Mutations in a minibinder designed against BtgA

The target is BtgA from Bacteroidales.

Target sequence: MAITTISVDTETAAKLDRLAKANKVAKKEYISYALNYFEKYGINPVKHESPAQEMQTLIKRVNQIVAFIRKQEQEVLHPLCEATTVTNAKIENALPDLLTVKRFEGFMDALDESMKWQEQKWDEREKRLEIMYERLSKLFEILEQFEQ

Starting binder sequence: MERLRRLLREIIRLNNKLSRLIKEFYNADSLREAMRINDQIIETADENRFVWLEAIRVARRVLRRMRRRRGGS

Backbone model:
């Protein structure tokens, strides 16, 4: 019901006409779509800060994905923490009692077994993390190109 | 034996550090923080592996000495 008018120079009107035609909408509809877009995404065309805000939003989402992936890695991380705890307990229990060849040999076998188990779990984790970091690093490289 | 005990205590220290770093990695708030902590985990795990290898080497020398020990007749 209430309608207002605005005056624009000829060049601005021509730009609006071209944009509205290219998108097959009326000039007033194009203005409404553009204003809604700027408002919805917090874009300030006067300051040209929207590409940086969009990049920060994507970086935040990538960080949330990384947090989720780390929680999924719990299957790998729990055995590693358990292995270090068990290994330390074996060492602490053996340190005061390495007096006979038999006890010393038993400790060496237990230590070697713990070391091999830890190394296997570390290798599995490194392979999983290498793949994940490669994919995320490529995504960050692409995102940084948009910031330029 | 003294050197072996020092190496074994160093393994305990490094394992405790690894457990702490793993918990910090699980709780990191950003990719950059997680990557920084992971670099420390890798460095610490590599150091721990080298200490383990040296400890095994030293332990074998101690064991050989124990097996060659001569008792009185």
């Amino acid at each position: 019901m209430a309608i207002t008018t605005i005056s624009v120079d000829t060049e601005t009107a021509a730009k609006l006409d071209r944009l509205a035609k290219a998108n097959k909408v009326a000039k007033k509809e194009y203005i409404s779509y553009a204003l809604n877009y700027f408002e919805k995404y917090g874009i300030n065309p006067v300051k040209h800060e929207s590409p940086a805000q969009e990049m920060q939003t994507l970086i935040k989402r990538v960080n949330q994905i990384v947090a989720f992936i780390r929680k999924q890695e719990q299957e790998v991380l729990h055995p590693l923490c358990e292995a270090t705890t068990v290994t330390n307990a074996k060492i602490e229990n053996a340190l005061p009692d390495l007096l006979t060849v038999k006890r010393f040999e038993g400790f060496m076998d237990a230590l070697d077994e713990s070391m091999k188990w830890q190394e296997q779990k570390w290798d599995e984790r490194e392979k999983r993390l290498e793949i994940m970091y490669e994919r995320l690093s490529k995504l960050f490289e692409i995102l940084e190109q948009f910031e330029q | 034996m003294e050197r072996l005990r020092r190496l074994l205590r160093e393994i305990i220290r490094l394992n405790n550090k690894l457990s702490r770093l793993i918990k910090e990695f699980y709780n990191a708030d950003s990719l950059r923080e997680a990557m920084r902590i992971n670099d420390q985990i890798i460095e610490t795990a590599d150091e721990n592996r080298f200490v383990w290898l040296e400890a095994i080497r030293v332990a074998r020398r101690v064991l050989r000495r124990m097996r060659r020990r001569r008792g009185g007749s």

All structures and effects on binding described here are computational predictions, not measurements.

Trial 1 makes M66T in the binder's second helix, and predicted binding is weaker. Met66 lies against target Thr100, Val101 and Phe104, a patch that a short, polar threonine probably covers less well. The variant cannot be placed reliably, so its contacts are unknown. The starting sequence remains the working design.

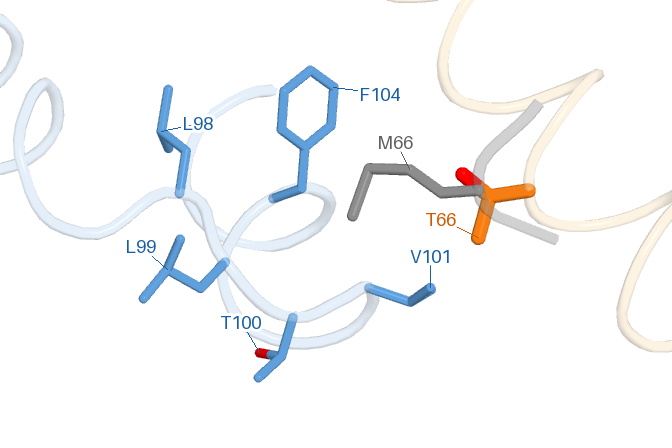
M66T is overlaid on the earlier pose, with the old side chain gray, the new one orange and target residues, including Thr100, Val101 and Phe104, blue. Dashes in these pictures mark polar contacts in a single prediction; the description keeps to bonds found in a majority of the models.

Trial 2, S19M in the first helix, leaves predicted affinity about the same. Ser19 hydrogen-bonds to target Thr84, whereas methionine rests against Cys81, Thr84 and Thr85. The added packing may only offset the loss of that bond and of contacts elsewhere. Ser19 stays.

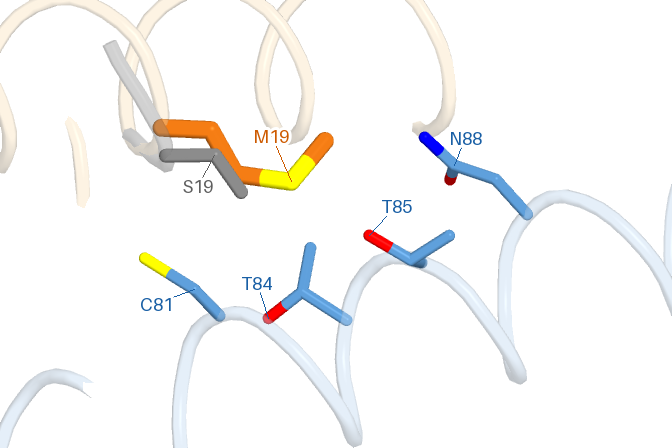
S19M is shown with target Cys81, Thr84, Thr85 and Asn88.

In trial 3, M35E in the second helix makes little difference to predicted binding. Met35 touches target Tyr133 and glutamate finds no lasting partner, which suggests that this hydrophobic contact is dispensable. The mutation is not kept.

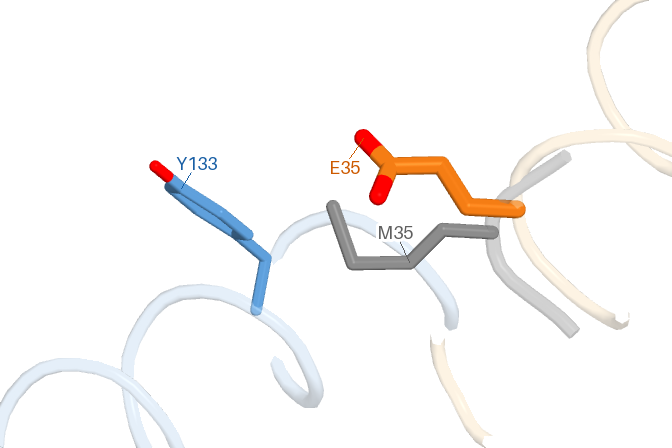
M35E is shown with target Tyr133.

Trial 4 pairs I41V with A45I in the second helix, and predicted affinity holds level. Both positions contact target Trp122 before and after, although the shorter valine no longer reaches Arg125. Redistributing aliphatic bulk around this ring seems to offer no net benefit, and neither mutation is adopted.

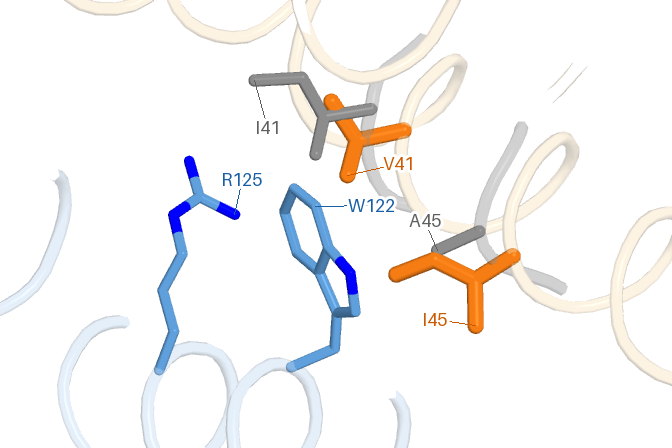
I41V and A45I are shown with target Trp122 and Arg125.

Trial 5 introduces A45K, and predicted affinity rises. Lysine contacts target Trp122, as alanine does, while binder Arg49 loses its salt bridge to Asp123, so the contacts alone do not explain the gain. Lysine may lay its long chain along the ring while bringing positive charge near target Glu119 and Glu126. A45K enters the working design.

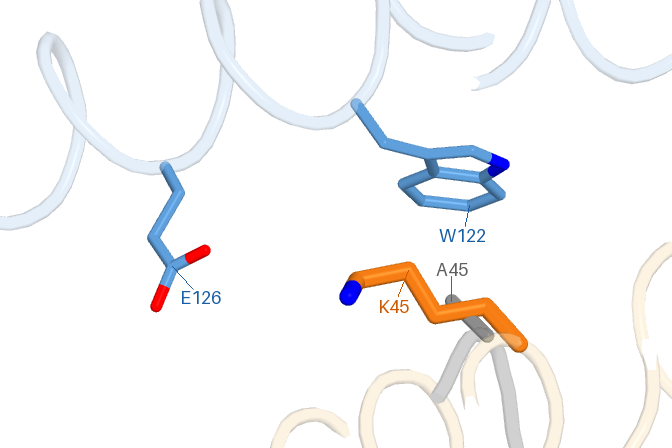
A45K is shown with target Trp122 and Glu126.

Trial 6 combines N15Y in the first helix with W52L in the second, and the variant is far less likely to bind, by the model. Asn15 sits against target Thr84 and hydrogen-bonds to Asn88. Trp52 spans target Thr87, Leu111, Ser114, Met115 and Gln118, and hydrogen-bonds to the Leu111 backbone. No dependable pose emerges for the variant. Tyrosine may crowd a snug polar site, and leucine lacks the broad ring and its hydrogen-bond donor, but the effects cannot be separated. Both are dropped.

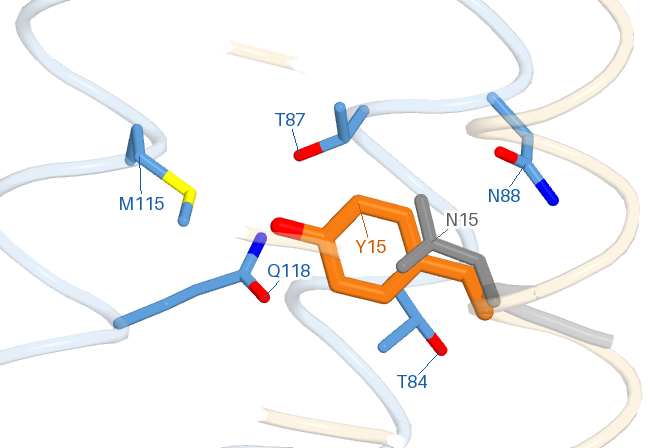
N15Y is overlaid on the earlier pose near target Thr84, Asn88 and Gln118.

With R5K in the first helix and K45E in the second, trial 7 gives weaker predicted binding. Position 5 still touches target Leu95 and position 45 still touches Trp122, with some contacts shifting elsewhere. R5K conserves charge, whereas K45E places an acid near target glutamates. Repulsion would fit trial 5, although K45E is not tested alone. The working design keeps Arg5 and Lys45.

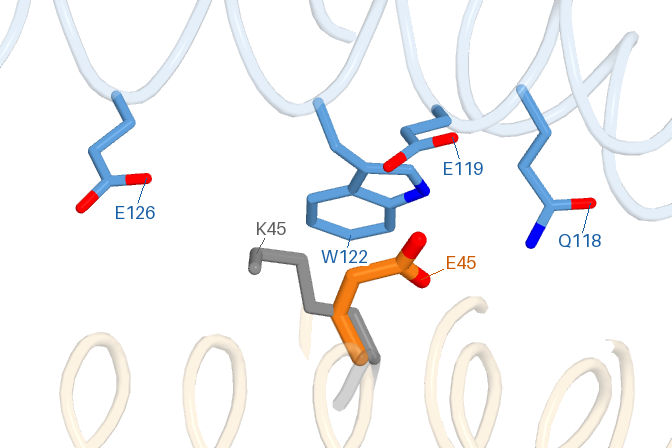
K45E is shown with target Gln118, Glu119, Trp122 and Glu126.

Trial 8 makes K23R in the first helix, with essentially no change in predicted affinity. Lys23 has no consistent target contact here, and arginine only grazes Cys81. Exchanging one positive side chain for another at this margin appears to matter little, and lysine is retained.

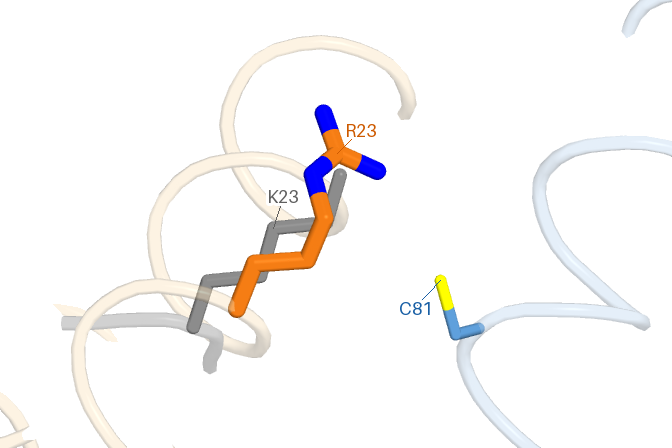
K23R is shown with target Cys81.

Trial 9 joins Y26L, at the end of the first helix, with R49K in the second, and predicted binding is stronger. Leucine preserves the tyrosine's packing against target Gln74 and Leu77. A hydrogen bond to the Gln74 backbone gives way to one between the Leu26 backbone and target Arg70. Lys49 maintains the salt bridge to target Glu119, while binder Ser19 loses its bond to Thr84. The smaller leucine may let the helix end settle better, but neither mutation can be credited alone. Both are carried forward.

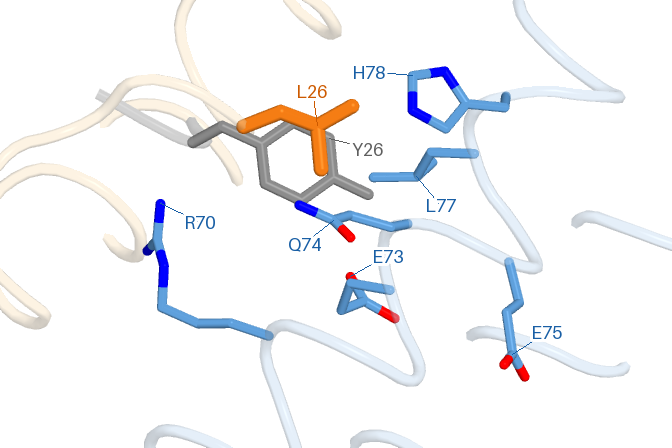
Y26L is shown with target Arg70, Glu73, Gln74 and Leu77.

In trial 10, R67K late in the second helix leaves predicted binding much as it was. Either side chain touches target Val101 and forms a salt bridge with Glu105, so the two positive groups appear interchangeable here. Arg67 stays.

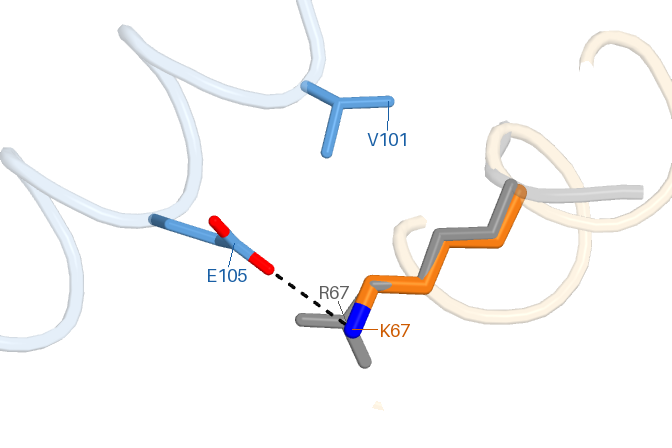
R67K is shown with target Val101 and Glu105.

Trial 11, L26R, yields a design about as likely to bind, by the model. Arginine leans on target Glu73 instead of Gln74 and Leu77, and the backbone hydrogen bonds from binder positions 25 and 26 to target Arg70 disappear. Attraction to the glutamate might compensate, though no salt bridge is seen. Leu26 remains.

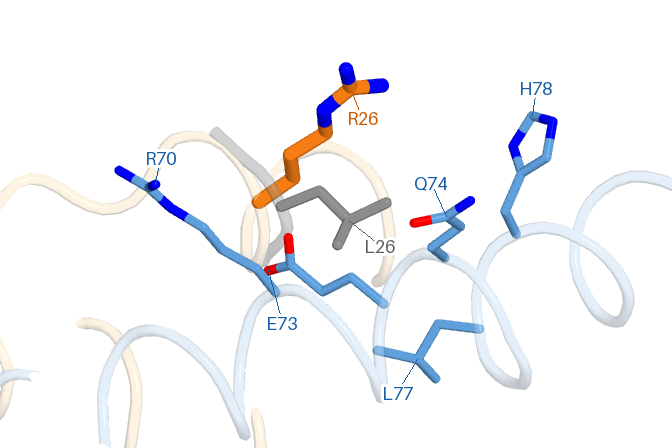
L26R is shown with target Arg70, Glu73, Gln74 and Leu77.

Trial 12 makes N15D and I41F, and predicted affinity falls sharply. In the working design, Asn15 meets target Thr84 and Asn88, and Ile41 meets Trp122; the variant's placement is too uncertain to compare. Aspartate removes the amide's hydrogen-bond donor and may bury a charge, while phenylalanine may crowd the target tryptophan. Together with trial 6, this points to Asn15 as sensitive, although each trial includes another mutation. The pair is discarded.

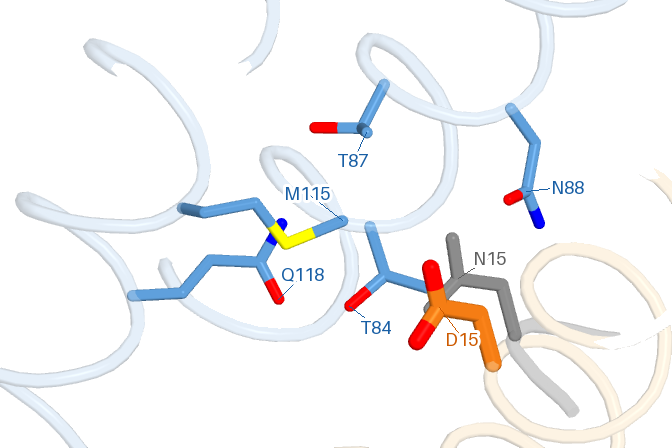
N15D is shown with target Thr84, Thr87, Asn88 and Gln118.

In trial 13, I22P in the first helix and I42V in the second weaken predicted binding. Ile22 bridges target Leu77, Cys81 and Trp122, but proline does not reach the tryptophan. Val42 sits more firmly against target Glu126 than Ile42 does. Proline lacks the backbone NH that a helix needs, and local distortion could explain why binder Phe25 loses its hydrogen bond to target Arg70. I22P is the likelier cause, though not isolated, and neither mutation is kept.

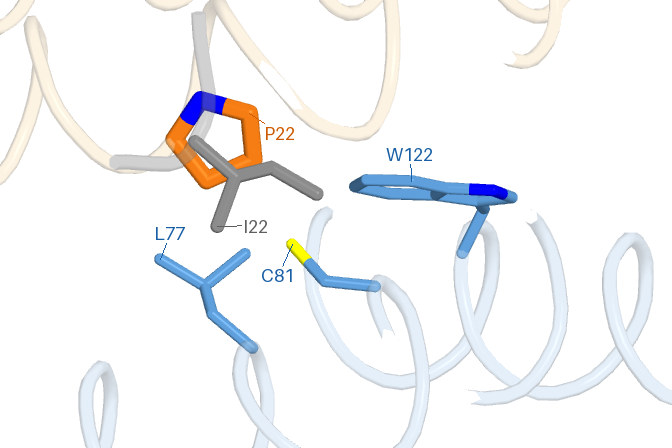
I22P is shown with target Leu77, Cys81 and Trp122.

Trial 14 combines W52Y with M66T, and predicted affinity falls. Trp52, which at this stage contacts target Met115 and Lys116, gives way to a tyrosine that touches Leu111, Asp112 and Met115 and hydrogen-bonds to Asp112. Thr66 retains target Val101 but loses Thr100 and Phe104. Because M66T is unfavorable alone in trial 1, it may account for the decline, leaving the effect of tyrosine unresolved. The working design is unchanged.

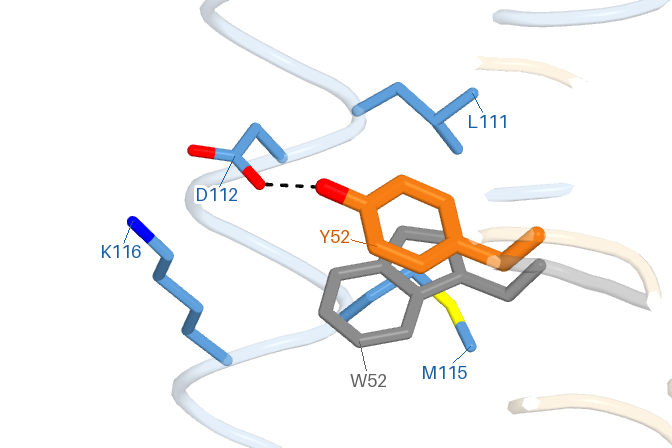
W52Y is shown with target Leu111, Asp112, Met115 and Lys116.

Trial 15 pairs L4F in the first helix with A59G in the second, and the design is more likely to bind, by the model. Leu4 reaches only target Phe104, whereas phenylalanine covers Leu98, Phe104, Phe107 and Met108. Ala59 rests on Phe104 and Met108, which glycine merely brushes. Binder Trp52 also regains its bond to the Leu111 backbone. The aromatic ring plausibly fills this hydrophobic patch better, perhaps using room left by glycine, but their separate contributions are unknown. Both join the working design.

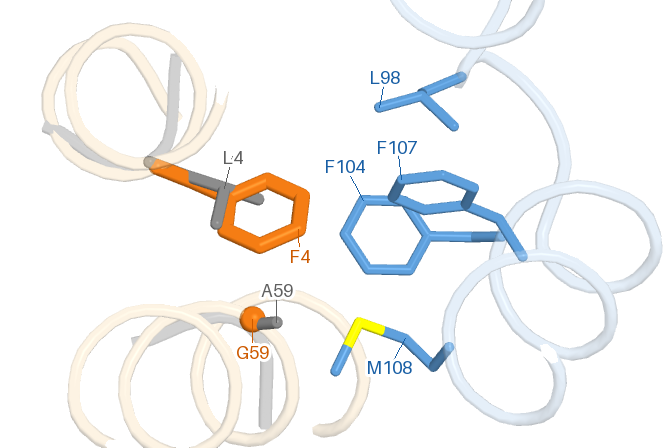
L4F and A59G are shown with target Leu98, Phe104, Phe107 and Met108.

With R5W in the first helix and L63N in the second, trial 16 lowers predicted affinity. Tryptophan keeps the arginine's contact with target Leu95 and adds Leu98, but binder Phe4 loses Leu98 and binder Leu8 loses Leu95. Asn63, like leucine, lies against target Phe104 and Glu105. The bulky tryptophan may displace its neighbors, and a polar amide may suit Phe104 poorly. Neither mutation is retained.

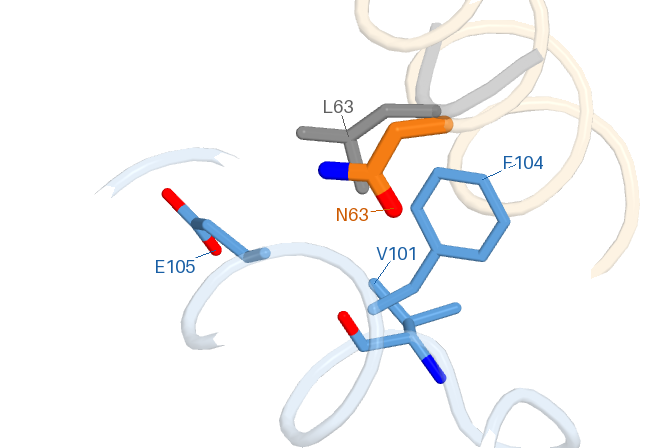
L63N is shown with target Val101, Phe104 and Glu105.

The best design overall comes from trial 15 and carries L4F, Y26L, A45K, R49K and A59G. Its predicted binding is far stronger than that of the starting design, and its interface is modelled with confidence.

Final binder sequence: MERFRRLLREIIRLNNKLSRLIKEFLNADSLREAMRINDQIIETKDENKFVWLEAIRVGRRVLRRMRRRRGGS

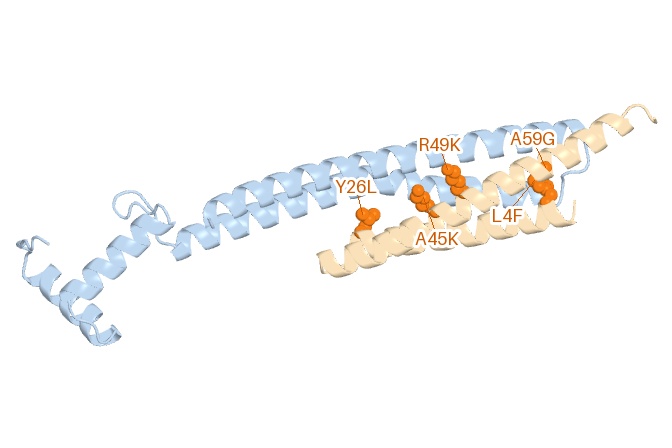
The final complex is shown with the target pale blue, the binder pale orange and side chains that differ from the start as orange spheres.

The predictions favor hydrophobic coverage of the target surface around Phe104, supplied by binder Phe4, Val62, Leu63 and Met66, with Gly59 accompanying the aromatic ring at position 4. Binder Leu8, Ile11 and Ile12 extend this coverage to target Ile91. In the middle of the interface, the favored arrangement has the neutral amides of binder Asn15 and Asn16 bonded to target Asn88, and the broad ring of Trp52 against target Leu111 and Met115.

Around target Trp122 and Leu77, the predictions favor aliphatic side chains at binder positions 18, 22 and 41, with lysine at 45, the only gain traced to a single mutation. Binder Phe25 and Leu26 close this end, although position 26 also tolerates arginine. Positive side chains at binder positions 49, 60 and 67 match target Glu119, Asp112 and Glu105, respectively. The predictions disfavor threonine at binder position 66 and, on the less certain evidence of paired mutations, replacement of Asn15, proline at 22, an acid at 45, leucine at 52, and tryptophan at 5 together with asparagine at 63.